# Mutational analysis of a minibinder against holo-[acyl-carrier-protein] synthase

The target is a bacterial holo-[acyl-carrier-protein] synthase.

Target sequence: MRLIMLNLGVDIVAIDRIQSILSSDKGLRFMKKIFSDQEIAESENKGDKSQYFSGRFAAKEAIKKALSSYDMSANHTFKSIQILNSSSGKPYVLSHSNQDINISISHDGNYAVAFCVIDK

Starting binder sequence: NEEEEEEEEKKMLESVLKEIVVEVVKQVKGYSLEAIKIILKVLMEALREALSEKFSEKIVEKVMKAFKKYIDDILEKLSQ

The two are predicted to dock like this:
Amino acid sequence: MRLIMLNLGVDIVAIDRIQSILSSDKGLRFMKKIFSDQEIAESENKGDKSQYFSGRFAAKEAIKKALSSYDMSANHTFKSIQILNSSSGKPYVLSHSNQDINISISHDGNYAVAFCVIDK
Amino acid sequence: NEEEEEEEEKKMLESVLKEIVVEVVKQVKGYSLEAIKIILKVLMEALREALSEKFSEKIVEKVMKAFKKYIDDILEKLSQ
């Protein structure tokens, strides 16, 4: 019998919550703590920054959850988990390890949902 | 036996998805029913995309059908 080991993570984010944080006195600090310079630069080309950052935040949370169940010795900051757009516009995780980390991000209305799949 | 291995893979995915359902229920706590319906629709789209990166279309469709039953149960329970 062959056992397939998968780690999954899911996160749901209300976009107006992220919008409120970004518009607040804490917005700049939140942005710089959570997102890389590359992600912030990428956001400048988006028509809806709140949607962009909400999707990225959800994806980072999903990744942290999946990694937590797989590798408890590794701590990843939100900023260090970089999620960028490929040339096709599809998000991908900038990998620094042997792990195959795949994500999907969808949104509709006020909600973004992200899944992370790590295949061992 | 390939059929036996495919059935084991499907069962394992369904077991993992049950754990995801528990987590989703926790995360939607406090949202209105209208918001939960939108969230679950978005979740179905994201999950299909994620699974399609790793698994065949045949497996993805079977797993998504099973997952939709969990989603329908969530909606029924929350509407009471």

All structures and effects on binding described here are computed predictions, not measurements.

## Trial 1: E to Q at position 53

Changing E to Q at position 53, in the binder's second helix, is predicted to improve binding. E53 forms a salt bridge with target K90, whereas Q53 hydrogen-bonds to the backbone of target I103. Binder K54 also gains contact with target D119. Unlike a carboxylate, an amide can donate a hydrogen bond, which may suit this strand of the target. The variant becomes the parent, the design on which further mutations are made.

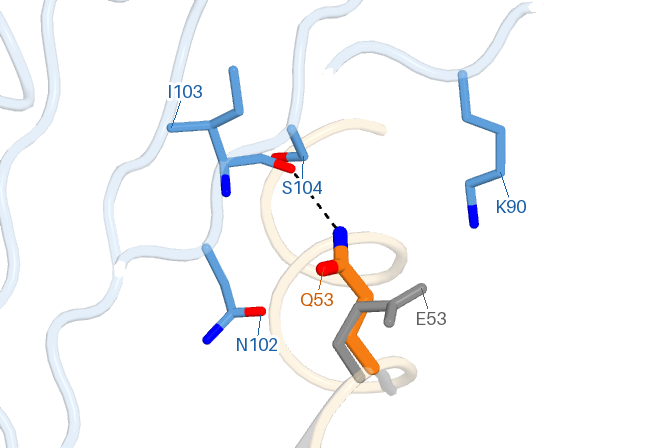
E to Q at position 53, with the old side chain in gray, the new one in orange, and target K90, N102, I103 and S104 in blue. These views use one predicted model apiece and draw its polar contacts as dashes; the text goes by what most predictions agree on, which may be fewer bonds.

## Trial 2: V to Y at position 16

In the first helix, V to Y at position 16 is predicted to be neutral. Tyrosine keeps valine's contact with target L8 and reaches target L6, touching it and hydrogen-bonding to its backbone. These additions bring no evident advantage, and the parent keeps V16.

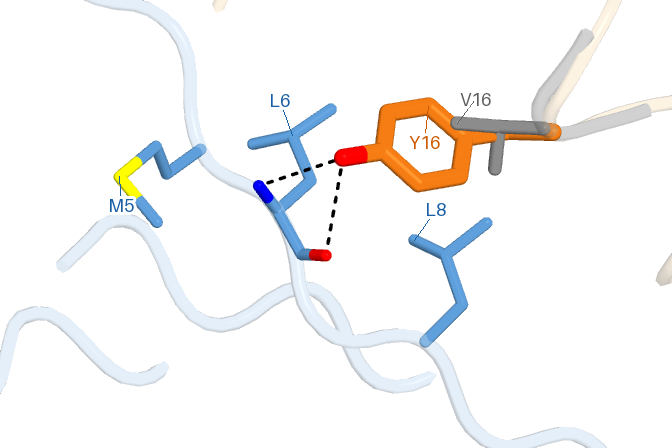
V to Y at position 16, beside target M5, L6 and L8.

## Trial 3: L to I at position 43

The second-helix mutation L to I at position 43 leaves predicted binding about the same. Both isomers rest against target V113 and F115. Isoleucine also reaches target I12, while binder A46 loses its backbone hydrogen bond to target S106. Either aliphatic shape appears acceptable, and L43 stays.

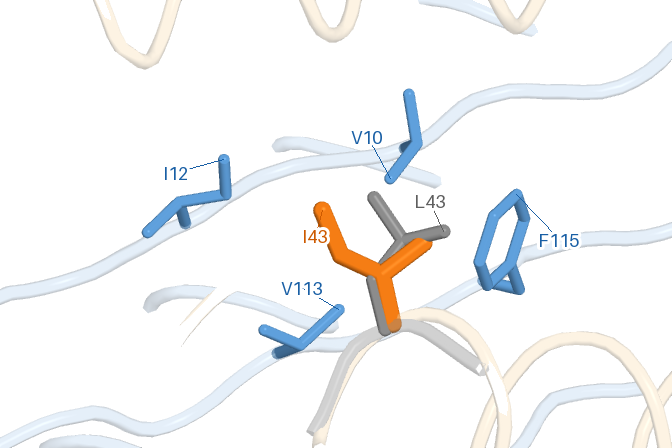
L to I at position 43, with target V10, I12, V113 and F115.

## Trial 4: E to K at position 5

Reversing a charge early in the first helix, E to K at position 5, is neutral in the prediction. E5 only grazes target M1, and K5 has no stable partner, so the position is probably too peripheral to matter. The parent is unchanged.

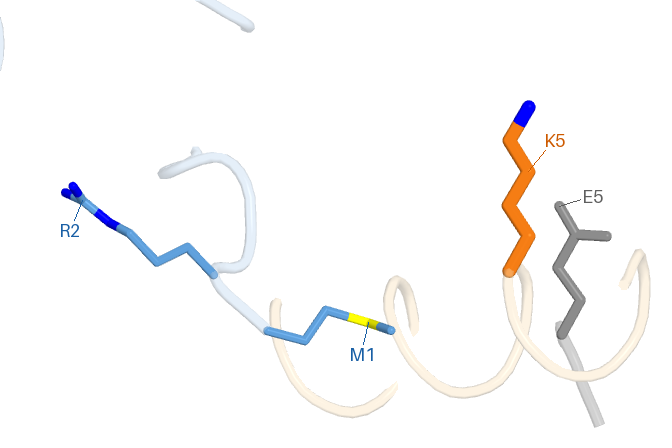
E to K at position 5, near target M1 and R2.

## Trial 5: V to K at position 24

V to K at position 24, in the first helix, is predicted to be strongly deleterious. Valine lies just within reach of target V10. Lysine contacts target V10 and I12, hydrogen-bonds to the V10 backbone and pairs with target D11, but it also approaches the like charge of target K65. Binder E23 loses both its salt bridge to K65 and its contact with V10, and binder I20 leaves target F115. Repulsion and disturbed neighbors plausibly outweigh the new bonds, and V24 is retained.

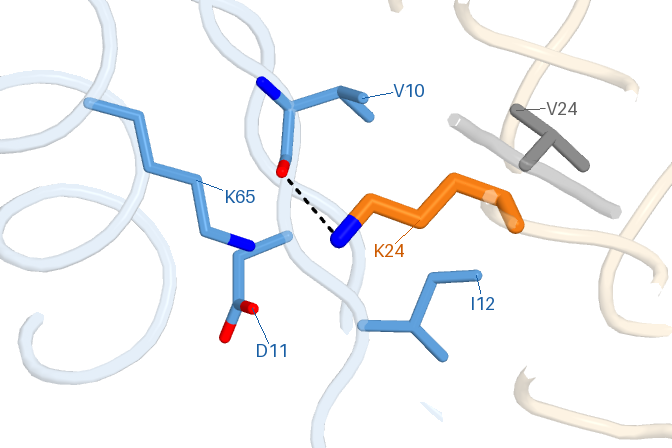
V to K at position 24, with target V10, D11, I12 and K65.

## Trial 6: V to I at position 16

With V to I at position 16, the design comes out level with the parent in the prediction. Isoleucine touches target L6 as well as L8, but binder I20 loses its own contact with L8. As with tyrosine, extra size seems to offer little, so valine remains.

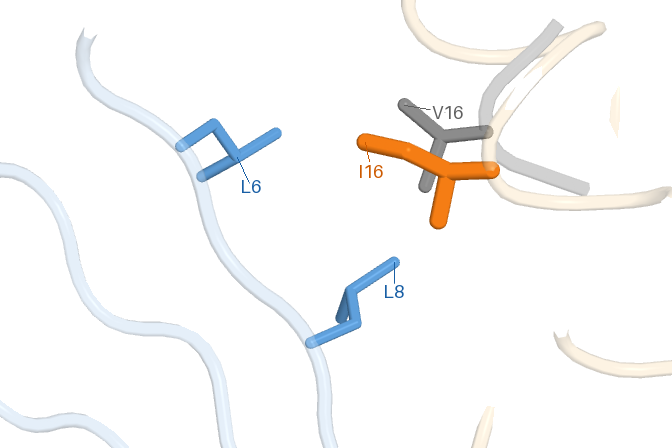
V to I at position 16, beside target L6 and L8.

## Trial 7: E to I at position 9 and M to Q at position 12

Together, E to I at position 9 and M to Q at position 12 are predicted to be beneficial. Both lie in the first helix. E9 only skims target R2 and I4, whereas I9 settles against I4. Q12 preserves methionine's contact with target I4 and adds a hydrogen bond to its backbone. Elsewhere, binder L13 meets target L6, and binder A46 loses its backbone hydrogen bond to target S106. A better hold on the target's N-terminal segment may explain the gain, although neither mutation can be credited alone. Both enter the parent.

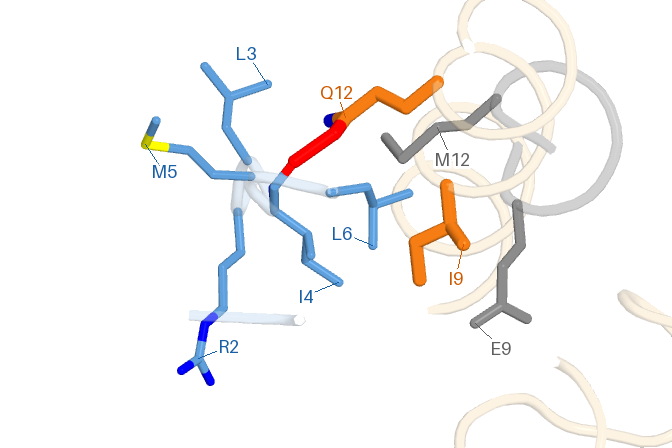
E to I at position 9 and M to Q at position 12, along target R2 to L6.

## Trial 8: A to Q at position 35

A to Q at position 35, in the second helix, is predicted to impair binding severely. Alanine sits against target Y111, and glutamine keeps that contact while adding a hydrogen bond to it. The contacts do not explain the loss, though the site may have room only for a small residue. The parent keeps A35.

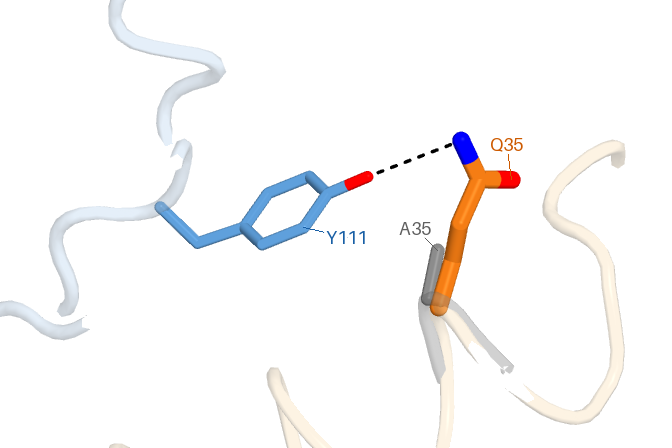
A to Q at position 35, next to target Y111.

## Trial 9: Q to G at position 27

The design carrying Q to G at position 27 falls far behind in the prediction. From the first helix, Q27 hydrogen-bonds to the backbone of target V10 and I12 and lies against I12. Glycine retains only a marginal contact with I12. Binder I20 also loses target V10, and binder A46 loses target V113. Removing a polar anchor is the likely cost, perhaps compounded by glycine's low helix propensity. The mutation is discarded.

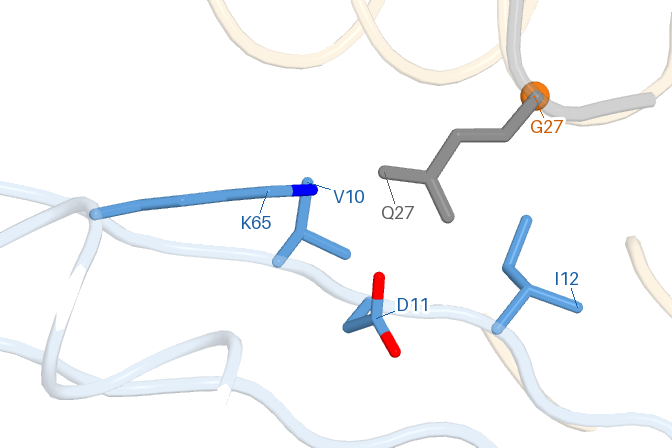
Q to G at position 27, with target V10, D11, I12 and K65.

## Trial 10: A to S at position 50

A to S at position 50, in the second helix, makes the design less likely to bind, by the model. Both residues only brush target S104, F115 and V117. Binder A46 regains its backbone hydrogen bond to target S106, while binder L13 loses target L6. A hydroxyl without a partner may be unfavorable on this largely nonpolar patch, and serine is not adopted.

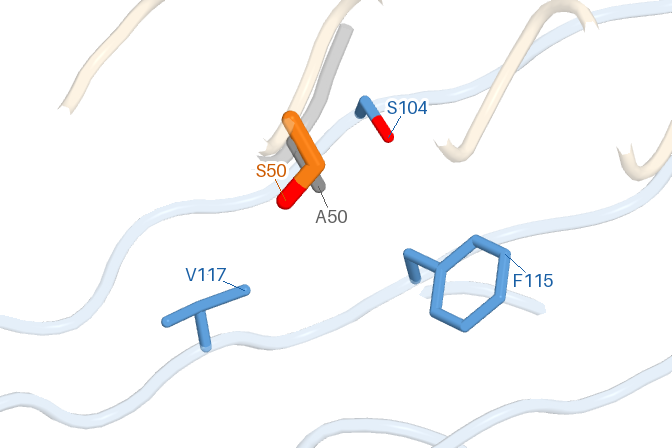
A to S at position 50, facing target S104, F115 and V117.

## Trial 11: I to F at position 38

A large predicted impairment follows I to F at position 38, in the second helix. Isoleucine contacts target D108 and Y111, whereas phenylalanine leaves Y111 and spreads over target S106, H107, D108 and V113. Among several other shifts, binder I39 trades target Y111 for V113, and binder V42 loses target H107. The ring appears to intrude on the surface that V42 covers while loosening the packing around Y111. I38 stays.

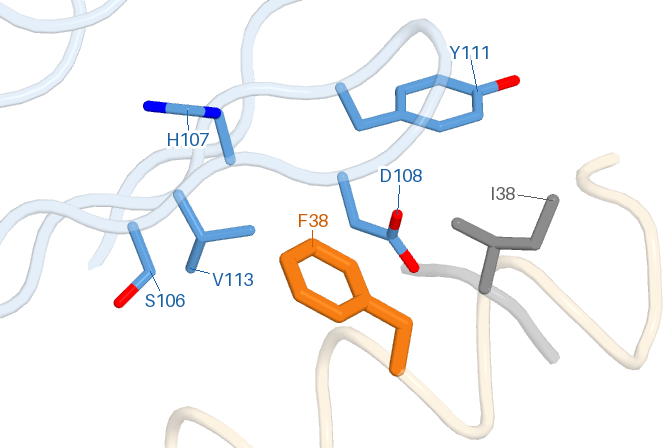
I to F at position 38, with target S106, H107, D108, Y111 and V113.

## Trial 12: E to M at position 49

E to M at position 49, in the second helix, has no appreciable effect on predicted binding. Either side chain lies against target S104, suggesting that this contact does not depend on charge. The parent retains E49.

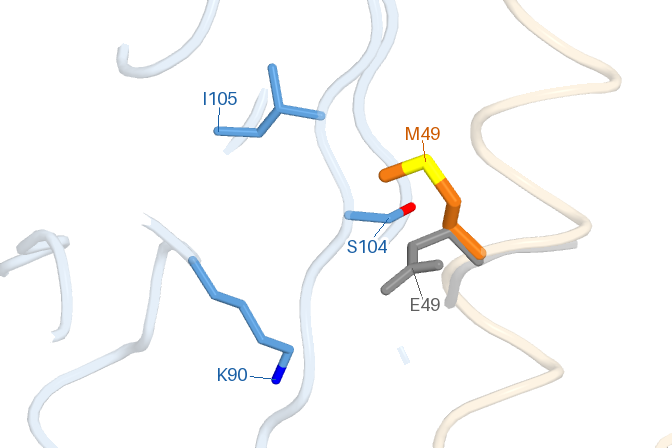
E to M at position 49, near target K90, S104 and I105.

## Trial 13: A to E at position 50 and Q to E at position 53

Combining A to E at position 50 with Q to E at position 53 is predicted to be strongly deleterious. The binder docks differently. E50 leaves the patch around target F115 and lies against target D11 and I12, pairing with target K65 but close to the negative charge of D11. E53 has no lasting contact, so the hydrogen bond to target I103 is gone. The original pose may be unable to bury a charge at position 50, but the trial also undoes a favorable mutation, and the effects cannot be separated. Neither change is kept.

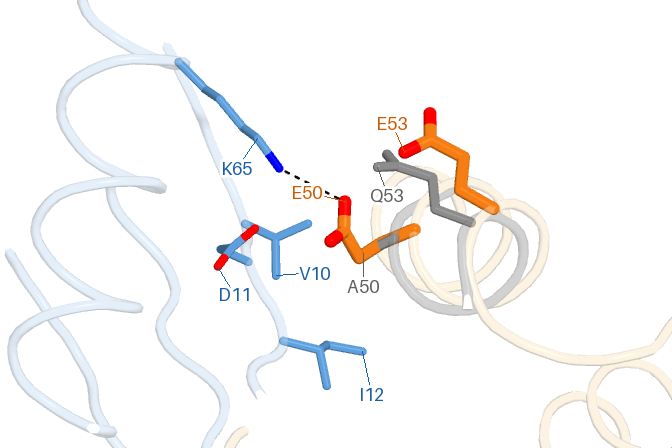
A to E at position 50 and Q to E at position 53, with the old binder superimposed on the new pose beside target V10, D11, I12 and K65.

## Trial 14: L to K at position 13

In the first helix, L to K at position 13 comes out behind in the prediction. Leucine contacts target L6, whereas lysine finds no consistent partner. The lost hydrophobic contact probably accounts for the difference, and L13 is retained.

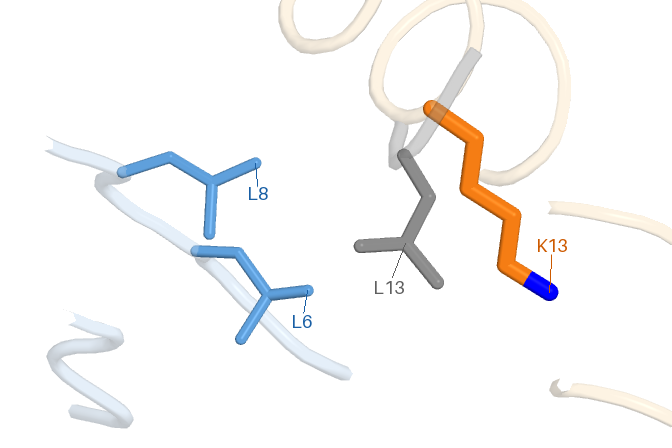
L to K at position 13, near target L6 and L8.

## Trial 15: A to V at position 50

A to V at position 50 is predicted to improve binding. Where alanine scarcely reaches the surface, valine fits against two target strands, at N102, I103 and S104 and at F115, C116 and V117. Binder Q12 also gains a hydrogen bond to the backbone of target L6, and binder F55 meets target V117. Together with the serine and glutamate trials, this suggests an underfilled hollow that prefers a compact nonpolar group. V50 is carried into the parent.

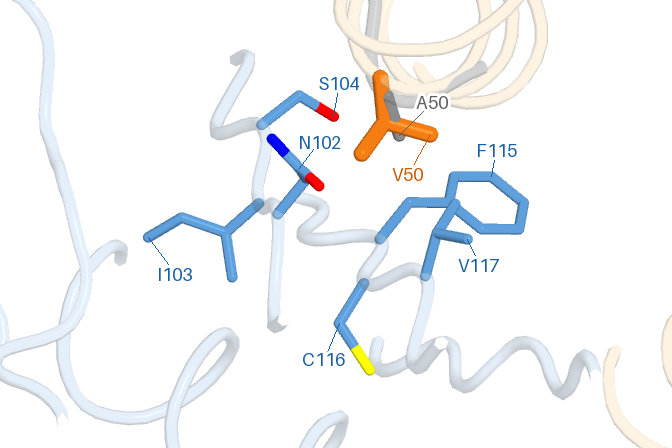
A to V at position 50, with target N102 to S104 and F115 to V117.

## Trial 16: L to I at position 43 and A to F at position 46

With L to I at position 43 and A to F at position 46, both in the second helix, the design is much less likely to bind, by the model. The pose changes, and I43 touches target F115 but no longer V113. F46 lies against target S104 and F115, without alanine's backbone hydrogen bond to S104. Because I43 alone is neutral in an earlier parent, the bulky ring is the likelier cause, perhaps by holding the helix off the strands, but F46 is not tested alone. The parent is unchanged.

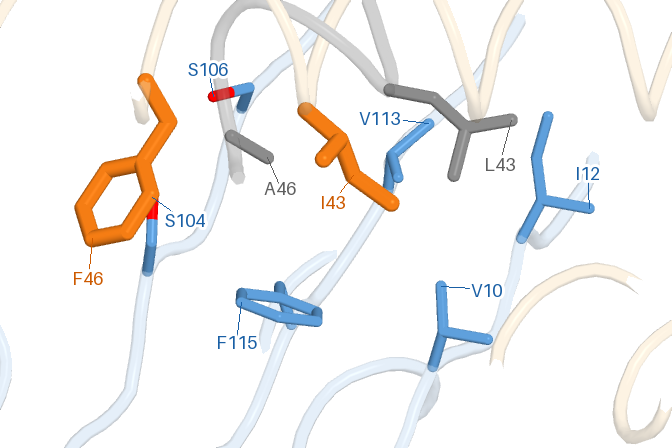
L to I at position 43 and A to F at position 46, with target V10, I12, S104, S106, V113 and F115.

## Trial 17: Q to E at position 27

Q to E at position 27 is predicted to impair binding greatly. Glutamate still touches target I12 and forms a salt bridge with target K65, but it approaches acidic target D11 and loses the hydrogen bonds to the V10 and I12 backbone. Binder Q12, I20 and E23 also lose interactions with target L6, G9 and V10, respectively. Since glycine and the similarly sized glutamate both fare poorly, the amide itself seems to matter. Q27 remains.

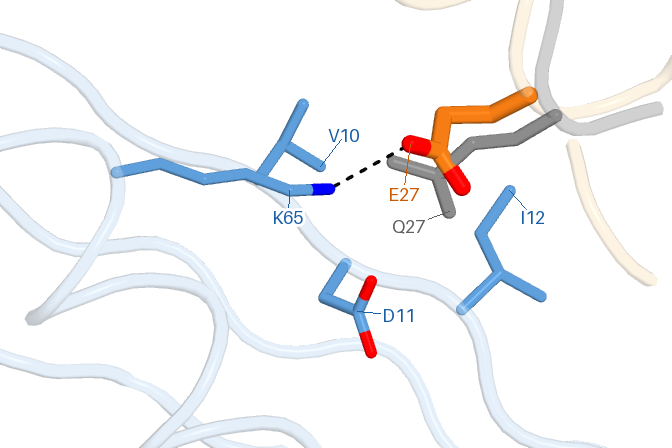
Q to E at position 27, beside target V10, D11, I12 and K65.

## Trial 18: L to M at position 47

The second-helix mutation L to M at position 47 comes out far behind in the prediction. Both residues contact target F115, and the differences appear in the first helix. Binder Q12 and L13 lose their interactions with target L6 and binder I20 loses target G9, while binder V24 gains target V10 and I12. Leucine's branched shape may help position the two helices, although the local contacts do not explain so large an effect. L47 is kept.

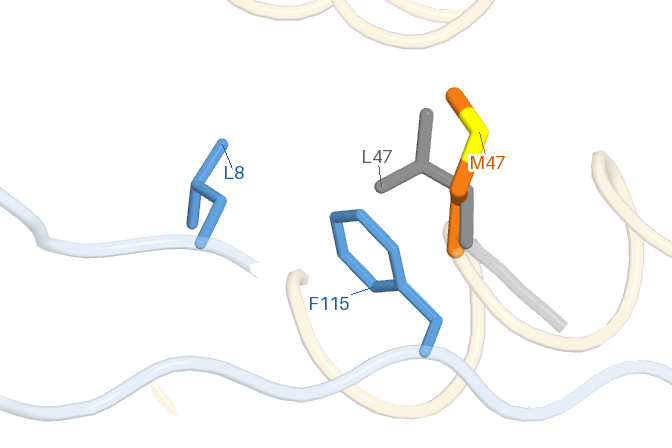
L to M at position 47, with target L8 and F115.

## The final design

The best design is the one from trial 15, which comes out far ahead of the start and has a confidently predicted interface. It carries E to I at position 9, M to Q at position 12, A to V at position 50 and E to Q at position 53.

Final binder sequence: NEEEEEEEIKKQLESVLKEIVVEVVKQVKGYSLEAIKIILKVLMEALREVLSQKFSEKIVEKVMKAFKKYIDDILEKLSQ

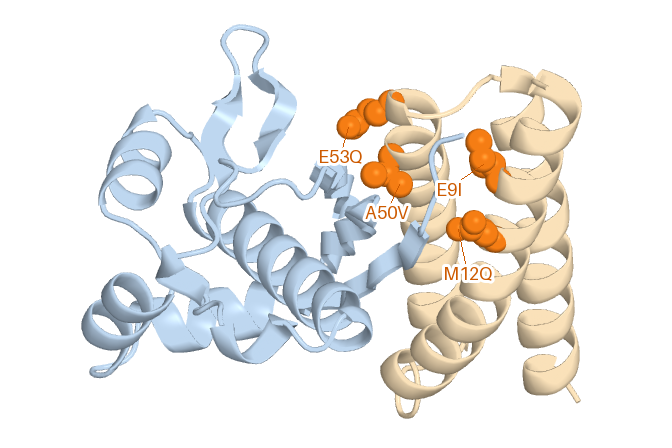
The final complex, with the target in pale blue, the binder in pale orange and the side chains that differ from the start as orange spheres.

## What this target wants from a binder

The predictions favor two helices that cover the target's strands with closely fitting aliphatic side chains. On the first, binder I9, L13, V16 and I20 follow target I4, L6, L8 and V10. On the second, binder A35, I38 and I39 gather around target Y111, binder V42, L43 and L47 cover target V113 and F115, and binder V50 fills the space between target S104 and V117. Size preferences are local: position 50 favors valine over alanine, whereas position 35, and probably 46, is best left small.

Among polar interactions, the predictions favor glutamines that hydrogen-bond to the target backbone, most clearly at position 27, also at 53, and possibly at 12. Binder E23 and K54 supply salt bridges, the former to target K65 and the latter to target D100 and D119, though neither is tested directly. Positions 5, 16, 43 and 49 tolerate the single substitutions tried.

The predictions disfavor new charges at binder positions 24 and 27, where pairing with either target D11 or K65 brings a like charge close to the other. They also disfavor glycine at 27, lysine at 13, polar residues at 50, methionine at 47, and phenylalanine at 38 and probably 46. An added contact is not enough by itself, particularly when neighboring residues lose theirs.